# Fitting a minibinder to an HdeA/HdeB family protein

The target is an HdeA/HdeB family protein from the Rhizobium/Agrobacterium group, possibly a single domain of it. Its binding site is mostly helical, with aromatic and aliphatic side chains interspersed among charged ones.

Target sequence: MSGNFRNTLSFTQRVATMAVGIFLIAGNLEPAFAIDMESRALWAASAMAEADYHRSNPCKQWKVDEQAVKKVIAWSGRTLEELRASEDYKSQRDAIAGVARQYGADMTCDANGATFDVDEHDYGVLRHSGW

Starting sequence of the 85-residue minibinder: DLEEEVDGQNFTSPEDQAVVREIRSLISESKSLEKQAKDLEKDIAENPGENEEAKKIQVMFLKKNAIVAAVLAKLLFEKLVAENQ

Folding the sequences together gives this model.
Amino acid sequence: MSGNFRNTLSFTQRVATMAVGIFLIAGNLEPAFAIDMESRALWAASAMAEADYHRSNPCKQWKVDEQAVKKVIAWSGRTLEELRASEDYKSQRDAIAGVARQYGADMTCDANGATFDVDEHDYGVLRHSGW
Amino acid sequence: DLEEEVDGQNFTSPEDQAVVREIRSLISESKSLEKQAKDLEKDIAENPGENEEAKKIQVMFLKKNAIVAAVLAKLLFEKLVAENQ
């Protein structure tokens, strides 16, 4: 009987990825342009953490689509270096690591693919690979 | 429907029941996030130009997190069932 899959997804790790939307929409008086650019950078940072996870932890089902990565970076208005240095990147990196610790590499691969699939979502960075 | 499949199972050990509670929590969270995404999409449609891009990106995050929760719930359930057969 395996005990490690009985650990549950940390609520804190998921809250970190969601807090941006609540903060940005909840009546913030900042200029709309600044909010839009910050929102792009937040998504792009998360996408770079996903891409970097899959480069370091390859799985057969999903591969990094490097053209899509370049598109997301360009859309964000930031450099890759700026994205990787951001708190949002670090939060997403740690969230992915937490999912991998709790559920294992194979389940993490499938969850990442479903969420960052370039064929299903605007500004994804993962492509379902051939068999 | 995963929630119906979970409800149809009879897990007796405290360890398995704890996993079932987490599966149900993940399903509930996924449904809540999908509803939030749909409500925000409706807000975008009814209020064009009001923080529209930031709201669209929040929809992307809500959908992403809903998918993560749903996939984890499904995979946890499949493992639980397999280990009890």

Every structure and outcome here is a prediction, with no binding measurements behind it. Target residues are identified as such, and all others belong to the binder.

The binder initially meets the target mainly through its third helix. Near the start of that helix, E53 forms a salt bridge with target R40. Further along, M60, F61 and K64 gather around target W43, and L72 and L76 meet target Y103. Each variant is made from the best design so far and compared with it, and its edits are kept only if predicted binding improves.

## Along the third helix

What happens with A54→Q, near the start of the third helix? Predicted binding is reduced. A54 has a backbone hydrogen bond to target D36, which the glutamine variant exchanges for contacts with target I25 and I35. The distant salt bridge from D16 to target R6 also disappears, suggesting that the longer side chain disturbs how the binder sits.

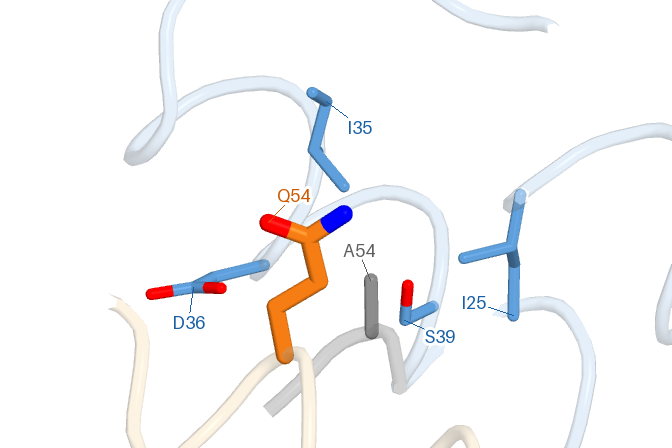
A54→Q, with the old side chain in gray, the new one in orange, and target I25, I35, D36 and S39 in blue. These views use one predicted model apiece and draw its polar contacts as dashes; only those that persist from model to model count as bonds in the text.

What about N65→D/K79→R, in the middle and toward the end of that helix? The pair is predicted to improve binding, and both edits are carried forward. D65 gives up a faint contact with target M18, while R79 trades lysine's contacts with target F5 and M107 for a hydrogen bond to the backbone of target Y103. The binder shifts, bringing E22 against target Q102 and Y103. Arginine is a good donor to backbone carbonyls, but neither edit can be credited separately.

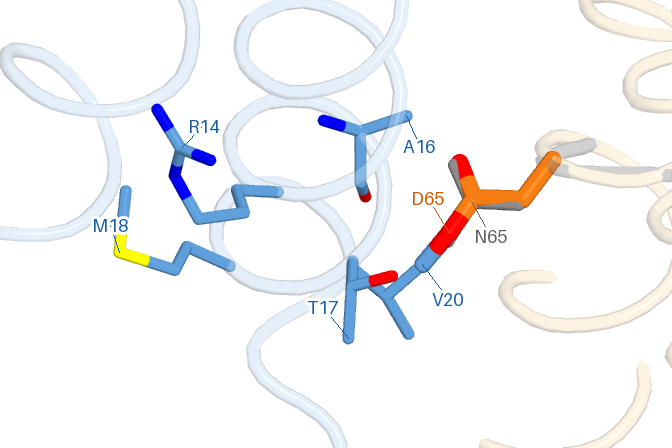
N65→D near target R14, T17, M18 and V20.

How does E29→H/I57→T/F61→Y/L72→Y fare? Predicted binding is greatly reduced, and the complex cannot be modelled reliably. E29, on the second helix, has no stable partner to lose. Before the edits, however, I57 rests against target S39, R40 and W75, F61 against target L42 and W43, and L72 against target V99, Y103 and A111. Each of these gains a hydroxyl, which may be costly to bury.

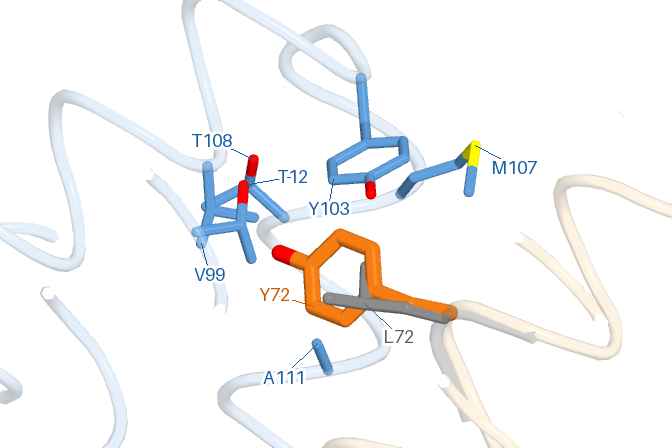
L72→Y, with the variant superimposed on the earlier design's pose, near target V99, Y103, M107 and A111.

What follows from S25→N/F61→L/D65→E/L75→A? Predicted binding is essentially unchanged, although the binder shifts. Leucine at 61 still reaches target L42 and W43, so an aliphatic group can apparently stand in for the ring. A75 keeps contact with target M107 but lets go of target D110. N25 only grazes target R6, as E65 does target S10 and Q13.

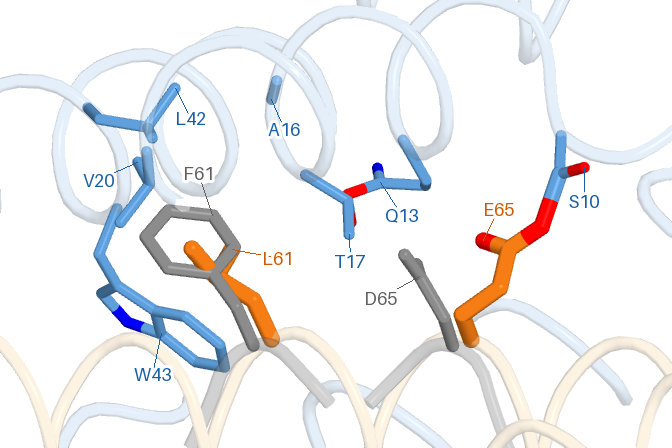
F61→L/D65→E with target S10, Q13, L42 and W43.

And F61→A, on its own? This edit is predicted to impair binding severely. Alanine loses target L42 and only brushes target M18 and W43. The binder moves, and a new salt bridge from E29 to target R14 does not make up the difference. Taken with the leucine variant, this suggests that position 61 needs enough hydrophobic bulk to cover its patch.

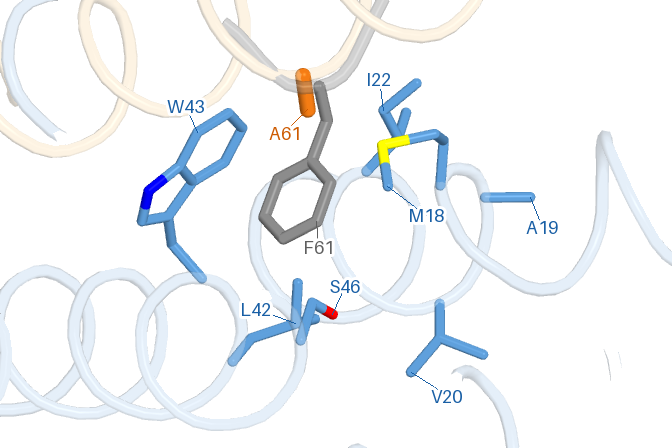
F61→A beside target M18, L42 and W43.

Where does S25→Y/E53→D/A54→L/I67→N lead? Predicted binding falls sharply, with no dependable placement of the binder. The shorter D53 may struggle to reach target R40, leucine adds bulk where A54 approaches target D36, and asparagine puts a polar amide where I67 meets target A114 and T115. S25 has no lasting contact beforehand. The individual costs cannot be separated.

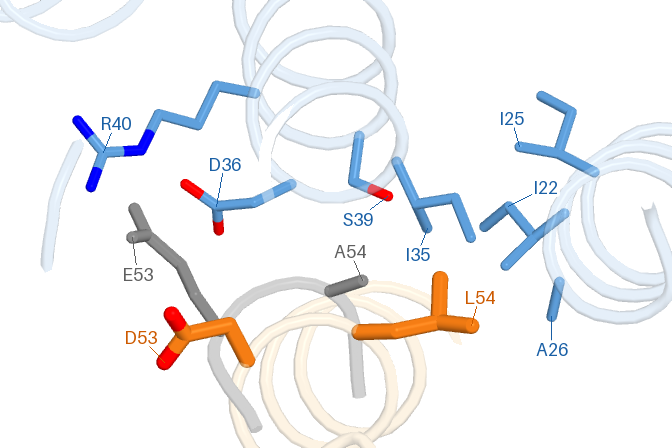
E53→D/A54→L near target I35, D36, S39 and R40.

## The middle and far end of the third helix

What does K64→L/V68→Y do at the center of the interface? It is predicted to impair binding. Leucine keeps lysine's contacts with target W43 and T115 but exchanges target F116 for target H121. Where valine meets only target T115, tyrosine also reaches target R14, V99 and A111 and hydrogen bonds to target N112. Meanwhile, I67 loses target T115 and L72 loses target V99. Removing the lysine or accommodating the tyrosine could outweigh the added contacts.

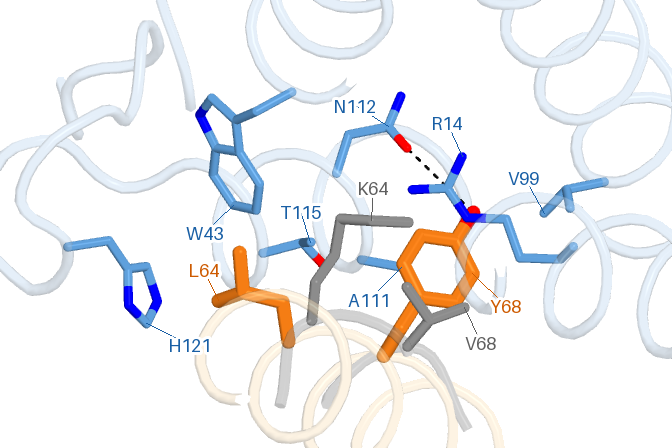
K64→L/V68→Y among target W43, V99, N112, T115 and H121.

How does the design respond to D65→I, which replaces a charge with a branched hydrocarbon? Predicted binding is greatly reduced. Aspartate has no persistent partner, whereas isoleucine settles against target V15 and A19. The binder shifts, separating E22 from target Y103, I67 from target T115 and L72 from target V99. These packing losses may contribute, but they do not readily explain so large a drop.

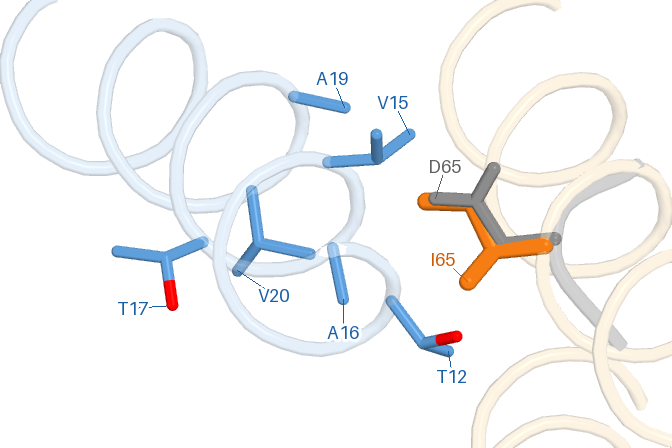
D65→I near target V15, A16 and A19.

What does a ring do further along, with L75→Y? Predicted binding stays about the same. Tyrosine keeps leucine's contact with target M107 and swaps target D110 for target Y103. As the binder adjusts, L76 gains target F5, but E22 loses its hydrogen bonds to target Q102 and Y103. The gains and losses plausibly cancel.

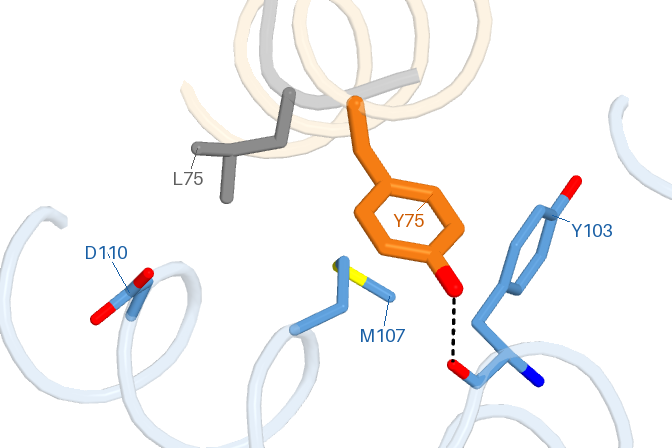
L75→Y beside target Y103, M107 and D110.

What comes of E29→P/E53→D/D65→H/V68→I? There is no appreciable change in predicted binding. D53 loses the salt bridge to target R40 while staying near the like-charged target D36, so that bridge seems dispensable in this combination. H65 gains contacts with target V15 and A19, and I68 meets target T115 just as valine does. Proline can strain a helix, but P29 brings neither a stable contact nor an evident net penalty.

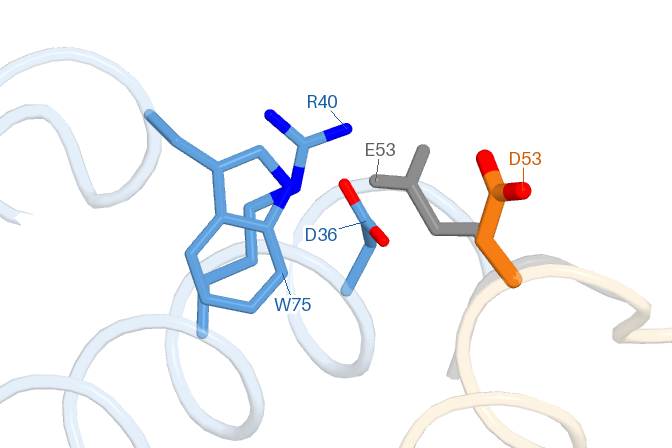
E53→D with target D36, R40 and W75.

## The binding face from position 54 to 68

How about A54→K/I67→V, which lengthens one side chain and shortens another? Predicted binding is reduced. K54 preserves the backbone hydrogen bond to target D36, while V67 keeps target A114 but no longer reaches target T115. The binder also shifts, and E22 stops resting against target Y103. Added bulk and charge at 54, or lost bulk at 67, could be responsible.

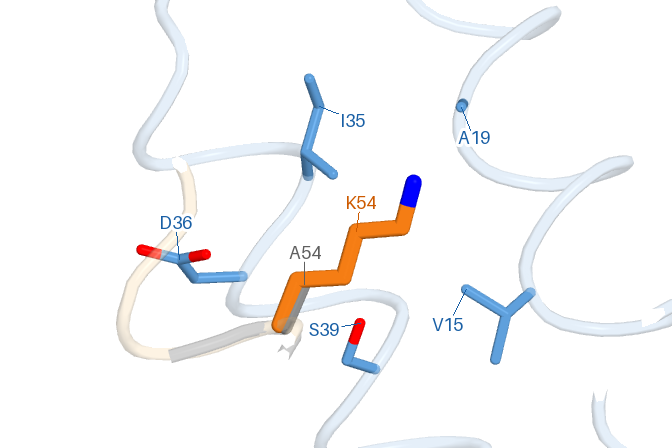
A54→K, with the old binder superimposed on the new pose, near target I35, D36 and S39.

What is the effect of S25→I/I57→W/Q58→W/F61→R? These edits are predicted to impair binding greatly, and no trustworthy arrangement emerges. Bulky tryptophans replace I57, which adjoins target S39, R40 and W75, and Q58, which adjoins target I22. Arginine brings a charge to the hydrophobic patch at target L42 and W43. Crowding and charge burial seem likelier causes than the edit at the unengaged S25.

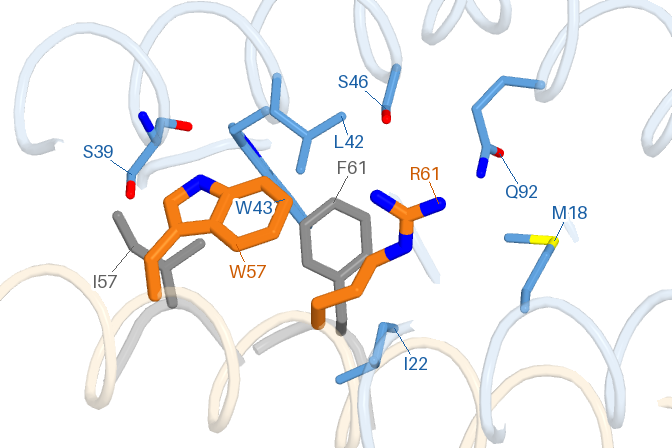
I57→W/F61→R near target S39, L42 and W43.

What should we expect from S25→D/I57→P/K64→R/I67→F? Predicted binding drops steeply, leaving the binder's position uncertain. Proline removes the isoleucine that meets target W75 and may distort the main binding helix. Larger groups also replace K64, beside target W43, T115 and F116, and I67, beside target A114 and T115. Any of these could matter, and an effect of the new charge at 25 cannot be excluded.

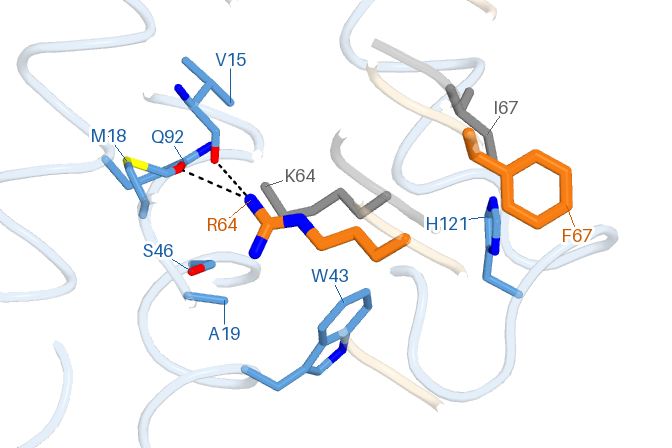
K64→R/I67→F with target W43, S46, Q92 and H121.

What happens with V68→F alone? Predicted binding is improved, and F68 joins the best design so far. The ring exchanges valine's contact with target T115 for target F5, V99 and A111, a nonpolar cluster that probably suits it well. The binder shifts and R79 gains target M107, although I67 loses target T115 and L72 loses target V99. Those same losses accompany K64→L/V68→Y, so that variant's setback may instead lie in its hydroxyl or its edit at 64.

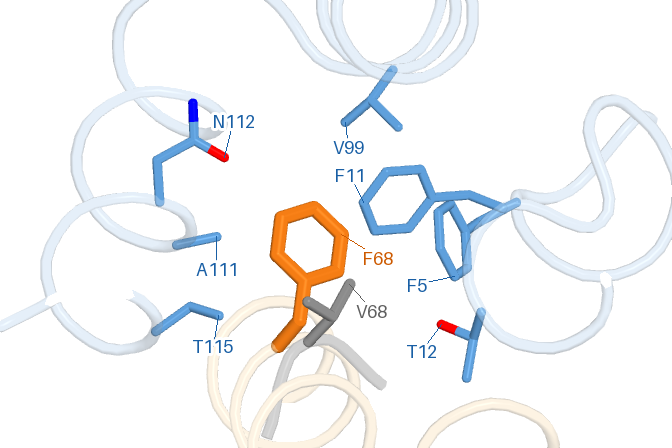
V68→F among target F5, V99, A111 and T115.

## The flanks of the interface

How does E29→D/D65→F/L75→D/R79→K compare? Predicted binding is roughly unchanged. The binder shifts, D29 gains a hydrogen bond to target T12, and F65 lies against target V15 and A19, where aspartate makes only glancing contacts. On the other hand, D75 keeps target M107 but approaches the negative target D110, and K79 loses arginine's hold on target Y103 and M107. Opposing effects may balance here.

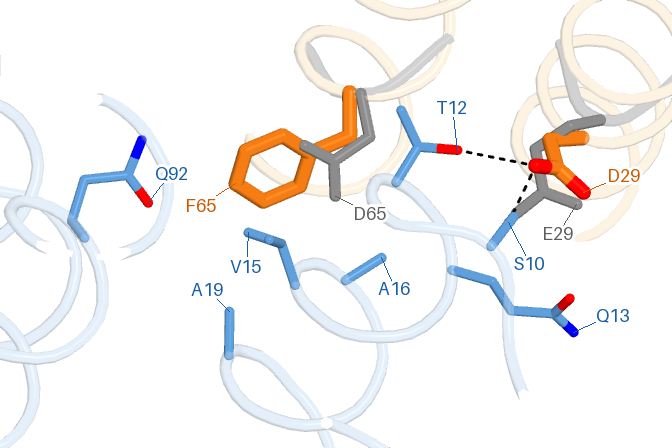
E29→D/D65→F near target T12, V15 and A19.

And D65→Y by itself? It is predicted to impair binding. Aspartate only skims target F11, T12 and V15. In a shifted complex, tyrosine presses against target M18 and A19 and hydrogen bonds to target Q92 and the backbone of target M18. These richer contacts do not explain the decline.

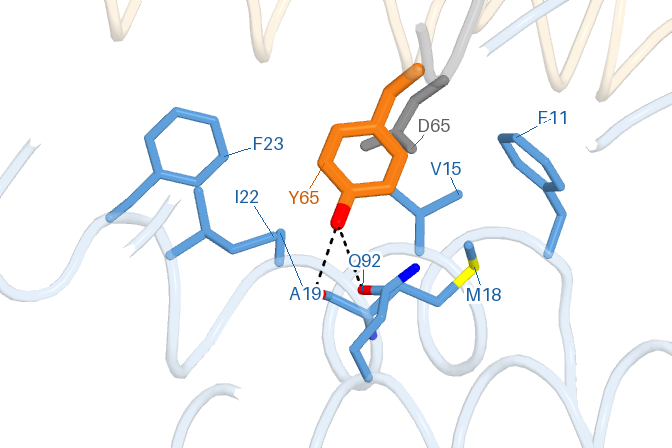
D65→Y beside target M18, A19 and Q92.

What results from R24→F/K55→R/L62→Y/L75→S, spread over the second and third helices? Predicted binding is improved, and all four edits are kept. Positions 24, 55 and 62 have no stable target contact before or after, and the small, polar S75 still meets target M107. Elsewhere, loop residues E50 and N51 gain target A32 and I35 respectively, and L72 moves from target M107 to target A111. The benefit may be indirect and cannot be assigned to one edit.

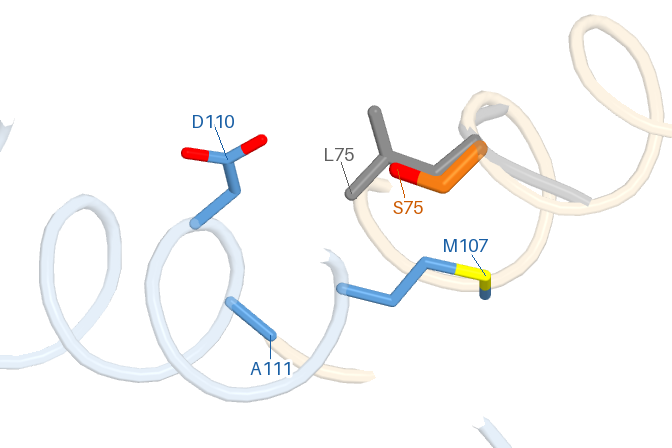
L75→S beside target M107, D110 and A111.

## The whole interface

The best design overall carries R24→F/K55→R/L62→Y/N65→D/V68→F/L75→S/K79→R, and its predicted binding is greatly improved over the start, with a confidently modelled interface.

Final sequence: DLEEEVDGQNFTSPEDQAVVREIFSLISESKSLEKQAKDLEKDIAENPGENEEARKIQVMFYKKDAIFAAVLAKSLFERLVAENQ

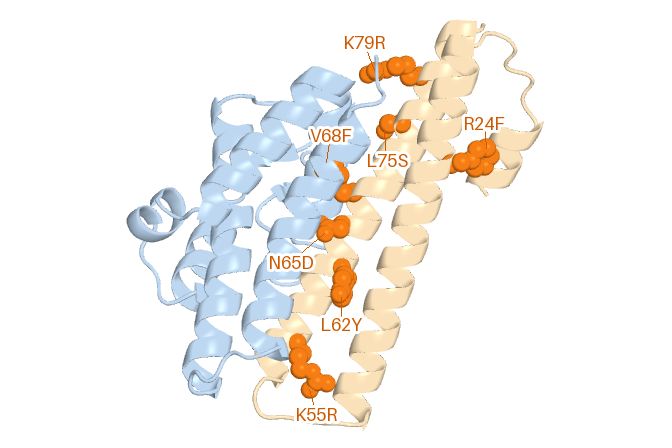
The final complex, with the target in pale blue, the binder in pale orange, and side chains that differ from the start as orange spheres.

What, then, does this target want? The predictions favor a long helix with a largely hydrophobic face: I57 against target W75, M60 against target W43 and Y123, and phenylalanine or possibly leucine at 61 against target L42 and W43. Phenylalanine at 68, facing target V99 and A111, is the only gain traced to a single edit. I67, V71, L72 and L76 extend this face toward target Y103 and M107.

Around that core, the favored design keeps a small alanine at 54 beside target D36, and lysine at 64 along target W43 and F116. E53 pairs with target R40, and E22 and R79 hydrogen bond to target Y103, although each of these links can be lost in some variant with little net change. Position 75 accepts widely different side chains.

The predictions argue against a tiny side chain at 61 and against enlarging 54. On the weaker evidence of combined edits, they also disfavor polar groups at 61 and the replacements tried at 57, 64 and 67. At 65, aspartate is a sound default: glutamate, histidine and phenylalanine are tolerated alongside other edits, but isoleucine or tyrosine alone reduces predicted binding despite adding contacts.